User: The target is a type II toxin-antitoxin system RelE/ParE family toxin from Alphaproteobacteria.

Target sequence: MRLRYRAQALADIDAIQQYLDERSPSGAHSVVRAIYASIQLIAEHPLSYQRTDDPEIRVHAVRRYRYRIFYSVTGDTVEIVHVRHTARRPWAGEQTGGGTA

Starting nanobody, numbered sequentially: QVQLQESGGGLVQAGGSLRLSCAASGYTSSLNIMGWYRQAPGKEREFVAAIIIFGATNYADSVKGRFTISRDNAKNTVYLQMNSLKPEDTAVYYCAAGKRLLGGFDYWGQGTQVTVSS

Predicted starting complex, target first:
């Protein structure tokens, strides 16, 4: 499969790295490498991951980190559309009713 | 700082091949993209090819199918394999490296001359 990046996906990766570098440069490298590994998995298995509400867009969850990679498949091309942090937690400081994420 | 050292330039006849190398040294852990630009006499420096740390590549239309960029992450070295060379490929080739995927390149090599004879 050919691999392409939308400008927004490149901007997303730059922003993630900049944000993490300010807090933990070694953590930034680990996360960026995990994103890279996930993009490689997408390129090898482009139809293996869940579709979003947009039927042309699929999503892959980055293992061990709270990031998702949004991509499309057109012919022999995989296009990386977005890379987003999954920031939401149900009541991050609360465990009411025994609910957990 | 990052230092970039090009090698592999030279004289080759049209239709021939050359492989350029660019070794990065110094604080290389911050680099996310490396690439090649070229400048012919009397012309503006132009983009040739780039590779991001993830292995995705981008090429100028004028070199697609003839040039291949690759990276050896262990050696912090990027390569440009140039095949089916044409006289219009004659230029000084510059290695470039950047911390960000967008917004241009932060570091530049001194350049290596490639001359393609008819």
């Amino acid at each position: 499969m050919r691999l392409r990046y939308r400008a927004q996906a490149l901007a997303d990766i730059d922003a993630i790295q900049q944000y993490l570098d300010e807090r933990s440069p070694s953590g930034a490298h680990s996360v960026v490498r995990a994103i890279y590994a996930s993009i490689q998995l997408i390129a090898e298995h482009p139809l293996s991951y869940q579709r979003t509400d947009d039927p042309e867009i699929r999503v892959h969850a980055v293992r061990r980190y709270r990031y998702r990679i949004f991509y499309s498949v057109t012919g022999d091309t995989v296009e990386i559309v977005h890379v987003r942090h999954t920031a939401r937690r149900p009541w991050a400081g609360e465990q009411t009713g025994g609910g957990t994420a | 700082q990052v230092q970039l050292q090009e090698s592999g330039g030279g004289l080759v006849q049209a239709g021939g091949s050359l492989r350029l190398s660019c070794a990065a040294s110094g604080y290389t852990s911050s680099l996310n993209i490396m690439g090649w630009y070229r400048q012919a006499p009397g012309k503006e420096r132009e983009f040739v090819a780039a590779i991001i740390i993830f292995g995705a590549t981008n090429y100028a239309d004028s070199v697609k199918g003839r040039f291949t960029i690759s990276r050896d992450n262990a050696k912090n070295t990027v390569y440009l394999q140039m095949n089916s060379l044409k006289p219009e490929d004659t230029a000084v080739y510059y290695c470039a490296a950047g911390k960000r995927l967008l917004g241009g390149f932060d570091y530049w090599g001194q350049g290596t001359q490639v001359t393609v004879s008819s």

Reply: All structures and binding outcomes here are predictions from modeled complexes, not measurements.

User: What happens with binder Ser29 to Val and Phe54 to Gly? Ser29 grazes target His29, and Phe54 rests against target Tyr36.

Reply: The pair is predicted to be deleterious, leaving no reliable pose. Losing the aromatic ring probably costs packing, though Val29 may contribute. The starting design remains the reference.

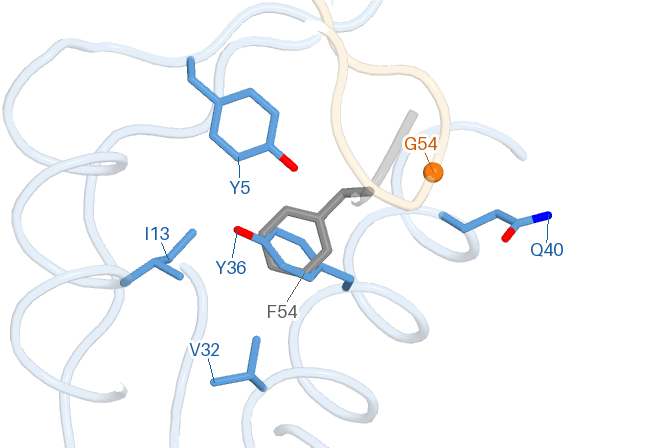
Binder Phe54 to Gly near target Tyr5 and Tyr36, with the old side chain gray, the new orange and target residues blue. Only one of the repeated predictions is pictured each time, with dashes for its possible hydrogen bonds; some don't hold up in repeat predictions, and the text doesn't count them.

User: And binder Leu101 to Gly? This CDR3 leucine packs against target Leu10, Ile13 and Asp14, and its backbone hydrogen-bonds to Asp14.

Reply: That is predicted to be deleterious, and the binder's placement becomes uncertain. Glycine likely leaves the hydrophobic patch uncovered and loosens the loop.

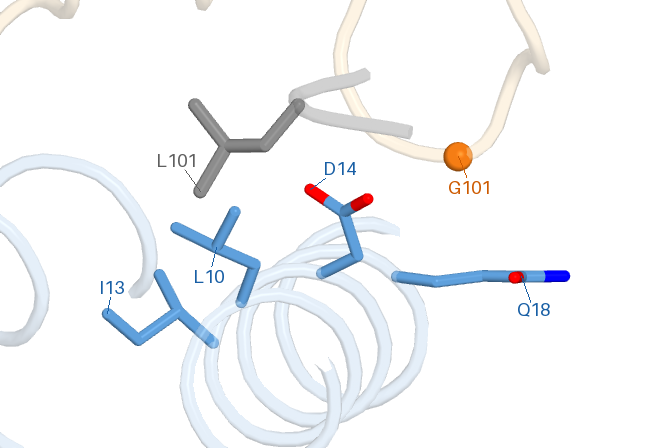
Binder Leu101 to Gly, overlaid on the earlier pose, near target Leu10, Ile13 and Asp14.

User: What about binder Leu102 to Phe? Leu102 contacts target Leu10 and Ala11, with another backbone hydrogen bond to Asp14.

Reply: This substitution is predicted to be deleterious. No convincing complex emerges, perhaps because a rigid ring fits this part of the helix less well than leucine.

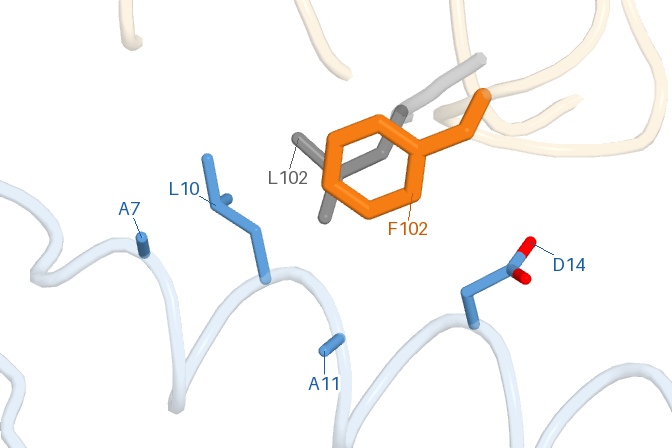
Binder Leu102 to Phe beside target Leu10, Ala11 and Asp14.

User: Suppose that leucine changes differently, Leu102 to Ile, alongside binder Asn32 to Asp. Asn32 hydrogen-bonds to target Gln17.

Reply: Together they are predicted to be deleterious, with no dependable pose. Aspartate loses a hydrogen-bond donor, and isoleucine branches closer to the backbone; either could disturb the fit.

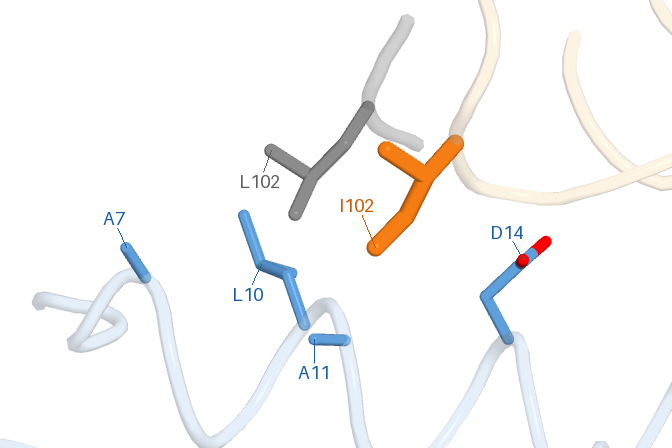
Binder Leu102 to Ile near target Ala7, Leu10 and Ala11.

User: How about binder Phe54 to Leu with Leu101 to Ala? These positions cover target Tyr36 and the Leu10 and Ile13 patch, respectively.

Reply: The variant is predicted to be deleterious, and its docking is unresolved. Both side chains shrink, plausibly burying less hydrophobic surface.

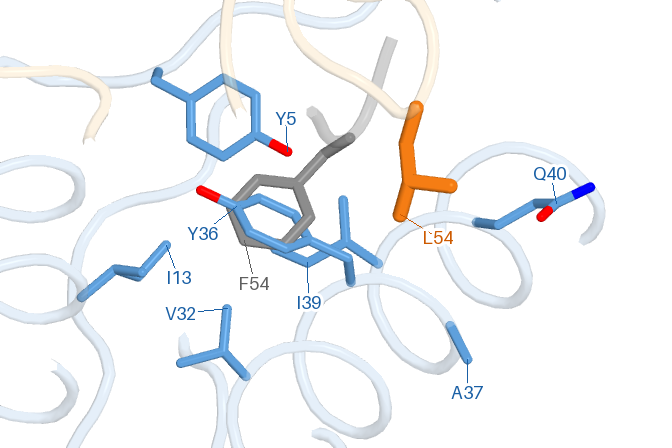
Binder Phe54 to Leu near target Tyr5, Val32 and Tyr36.

User: What of binder Ser29 to Lys, at the light contact with target His29, plus Leu101 to Phe on that same patch?

Reply: This combination is predicted to be beneficial and becomes the reference. Phe101 keeps leucine's contacts and backbone bond, binder Phe54 gains target Tyr5, and Lys29 has no stable partner. The larger ring may cover the patch better, but neither substitution is isolated.

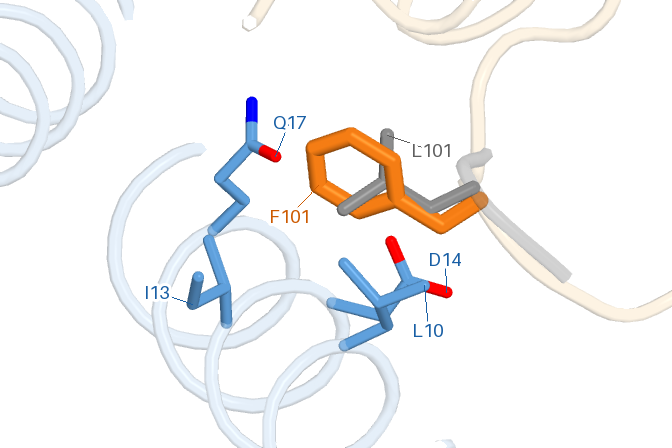
Binder Leu101 to Phe against target Leu10, Ile13 and Asp14.

User: Now take binder Asn32 to Lys and Phe101 to Asn, at the bond to target Gln17 and the packing on Leu10 and Ile13.

Reply: These are predicted to be strongly deleterious, yielding no trustworthy pose. A small polar amide probably suits the hydrophobic patch poorly; lysine's share is unclear.

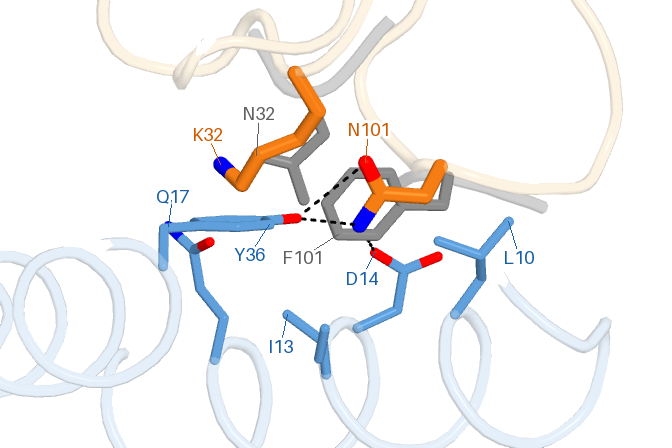
Binder Phe101 to Asn and Asn32 to Lys around target Leu10, Ile13 and Gln17.

User: And binder Ile52 to Leu with Phe101 to Leu? Ile52 leans on target Tyr5, while Phe101 covers Leu10, Ile13 and Asp14.

Reply: The change is predicted to be deleterious. Leu101 retains the same partners, but Leu52 only brushes Tyr5. Looser packing there, the smaller side chain at 101, or both could be responsible.

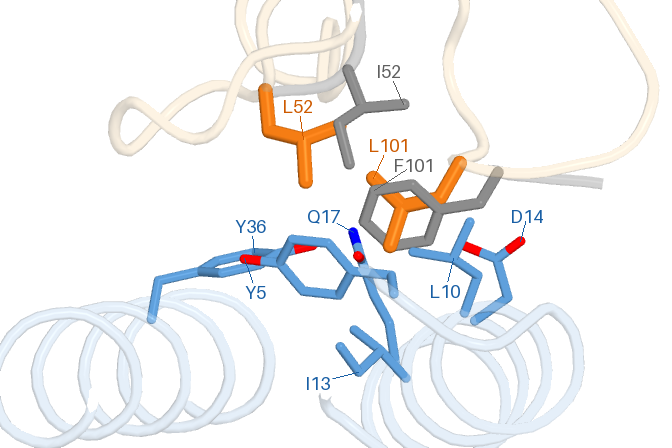
Binder Phe101 to Leu and Ile52 to Leu near target Tyr5, Leu10 and Ile13.

User: What about binder Ser30 to Arg and Arg100 to Ile? Ser30 skims target Gln17; Arg100 contacts target Asp14 and forms a salt bridge with Asp21.

Reply: They are predicted to be highly deleterious, with no clear binding arrangement. Isoleucine removes a positive charge beside two acidic residues, a plausible cost, although Arg30 could also crowd the interface.

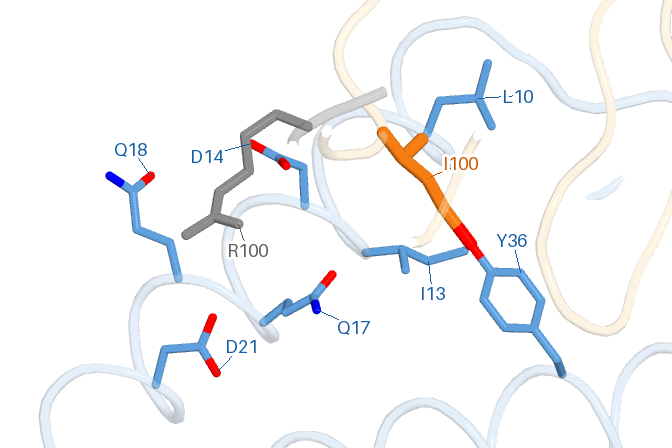
Binder Arg100 to Ile near target Asp14, Gln18 and Asp21.

User: How does binder Asn32 to Arg fare alone, given asparagine's hydrogen bond to target Gln17?

Reply: It is predicted to be beneficial and joins the reference. Arg32 preserves that bond and packs against target Gln17 and Val32, while the backbone of binder Lys99 gains a bond to Gln17. Arginine's length apparently adds packing while its tip supplies hydrogen-bond donors.

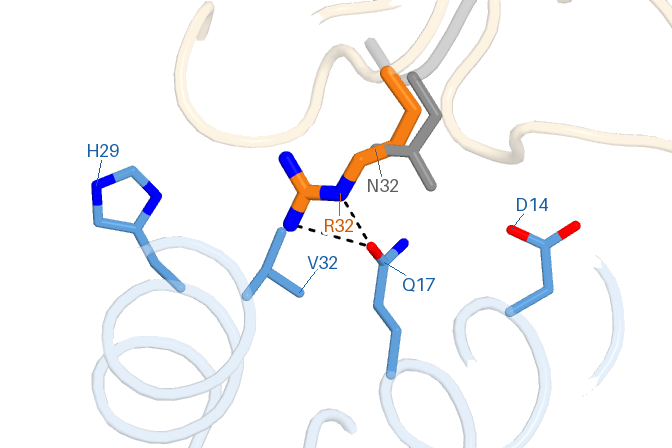
Binder Asn32 to Arg near target Gln17, His29 and Val32.

User: Consider binder Phe101 to Leu with Leu102 to Ile. Both existing residues touch target Leu10 and bond to Asp14 through their backbones.

Reply: This pairing is predicted to be strongly deleterious, without a credible pose. Leu101 docks in earlier designs, whereas neither Ile102 variant does, casting suspicion on isoleucine's branching without isolating it.

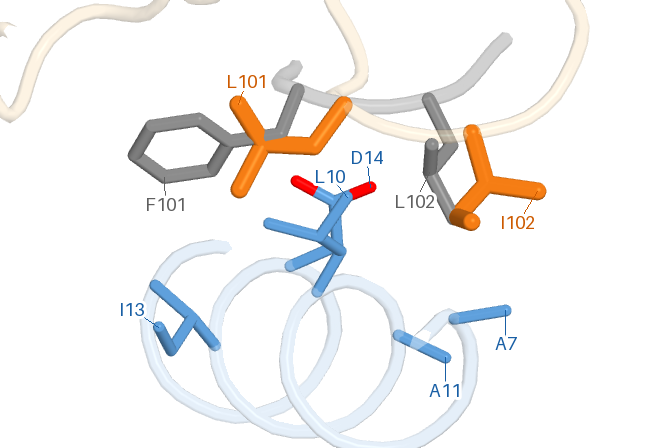
Binder Phe101 to Leu and Leu102 to Ile along target Leu10, Ala11 and Asp14.

User: And binder Phe54 to Ile with Phe101 to Arg? Phe54 now contacts target Tyr5, Ile13, Val32, Tyr36 and Ile39, and Phe101 still covers Leu10 and Ile13.

Reply: The effect is predicted to be severely deleterious, and the binder finds no settled position. Removing both rings and placing a charge on hydrophobic surface likely undermines the central packing.

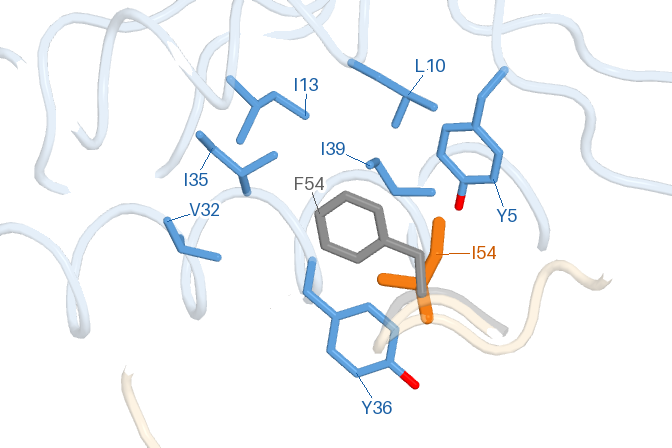
Binder Phe54 to Ile, overlaid on the earlier pose, among target Tyr5, Val32, Tyr36 and Ile39.

User: What happens with binder Ile53 to Tyr and Lys99 to Asn? Ile53 hardly reaches target Val32 and Tyr36, and Lys99's backbone bonds to target Gln17.

Reply: The variant is predicted to be strongly beneficial, and both substitutions enter the reference. Tyr53 packs against target His29, Val32 and Tyr36, while Asn99 keeps the backbone bond. The ring probably fills underused space, though Asn99 may also help.

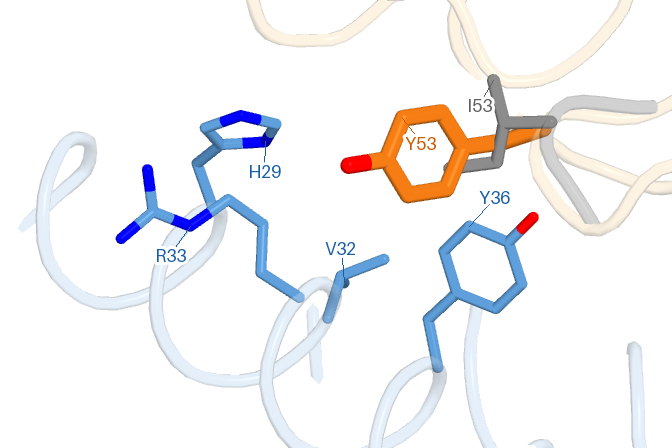
Binder Ile53 to Tyr beside target His29, Val32 and Tyr36.

User: What if those contacts of binder Tyr53 meet Tyr53 to Phe, together with Ile52 to Val against target Tyr5?

Reply: That variant is predicted to be markedly deleterious, with no reliable docking. It loses only a hydroxyl and one carbon. Valine may fall short of Tyr5, or the hydroxyl may matter, but the contacts do not explain so large a drop.

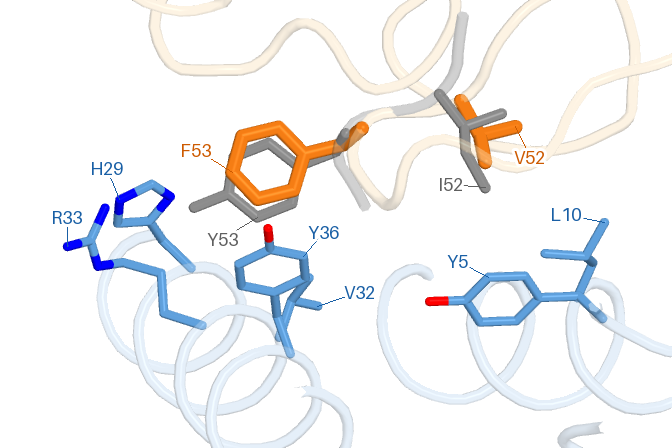
Binder Tyr53 to Phe and Ile52 to Val near target Tyr5, His29 and Tyr36.

User: How about binder Lys29 to Ser and Arg32 to Leu? Lys29 now packs on target His29 and bonds to it through the backbone. Arg32 hydrogen-bonds to target Gln17 and His29 and touches Val32.

Reply: These substitutions are predicted to be strongly deleterious, leaving the pose uncertain. Leucine cannot make arginine's side-chain hydrogen bonds, and serine offers less packing surface, so both may contribute.

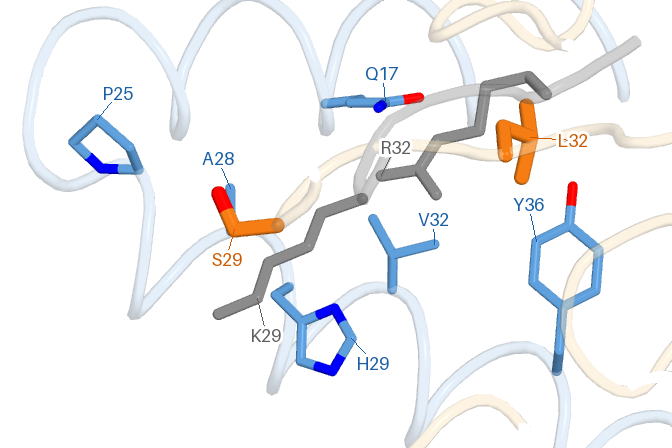
Binder Arg32 to Leu and Lys29 to Ser near target Gln17, His29 and Val32.

User: And binder Ile52 to Phe with Phe54 to Leu? Both positions touch target Tyr5, and Phe54 also reaches Leu10, Ile13, Val32, Tyr36 and Ile39.

Reply: This is predicted to be highly deleterious, with no well-defined complex. A ring at 52 may crowd Tyr5, while leucine at 54 may underfill its hydrophobic site.

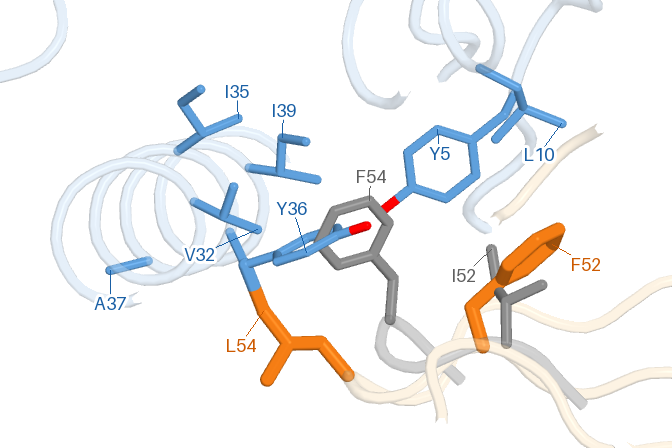
Binder Phe54 to Leu and Ile52 to Phe near target Tyr5, Tyr36 and Ile39.

User: Which design is best overall, and what does this target want?

Reply: The best carries Ser29 to Lys, Asn32 to Arg, Ile53 to Tyr, Lys99 to Asn and Leu101 to Phe. It has a confidently modeled interface and is predicted to bind far better than the starting design.

Final sequence: QVQLQESGGGLVQAGGSLRLSCAASGYTKSLRIMGWYRQAPGKEREFVAAIIYFGATNYADSVKGRFTISRDNAKNTVYLQMNSLKPEDTAVYYCAAGNRFLGGFDYWGQGTQVTVSS

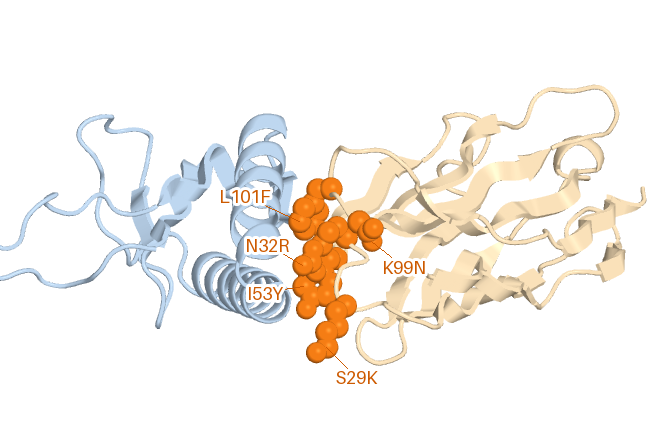
The final complex, with the target pale blue, the binder pale orange and side chains differing from the start as orange spheres.

The predictions favor aromatic binder residues on the target's hydrophobic face: Phe54 between the Tyr5 strand and the helices, Tyr53 against His29, Val32 and Tyr36, and Phe101 over Leu10 and Ile13. Beside them, they favor binder Ile52 on target Tyr5 and Leu102 on Leu10 and Ala11, with the backbones of 101 and 102 bonding to Asp14.

At the polar edge, they favor long, basic binder side chains: Arg32 at target Gln17 and His29, Lys29 at His29, and Arg100 beside Asp14. Binder Asn99 holds Gln17 through its backbone.

They disfavor shrinking binder Phe54, placing small or polar residues at 101, reshaping Ile52 or Leu102, and making 32 or 100 hydrophobic. Only the Arg32 gain and the Gly101 and Phe102 losses come from single substitutions, so the other preferences are less certain.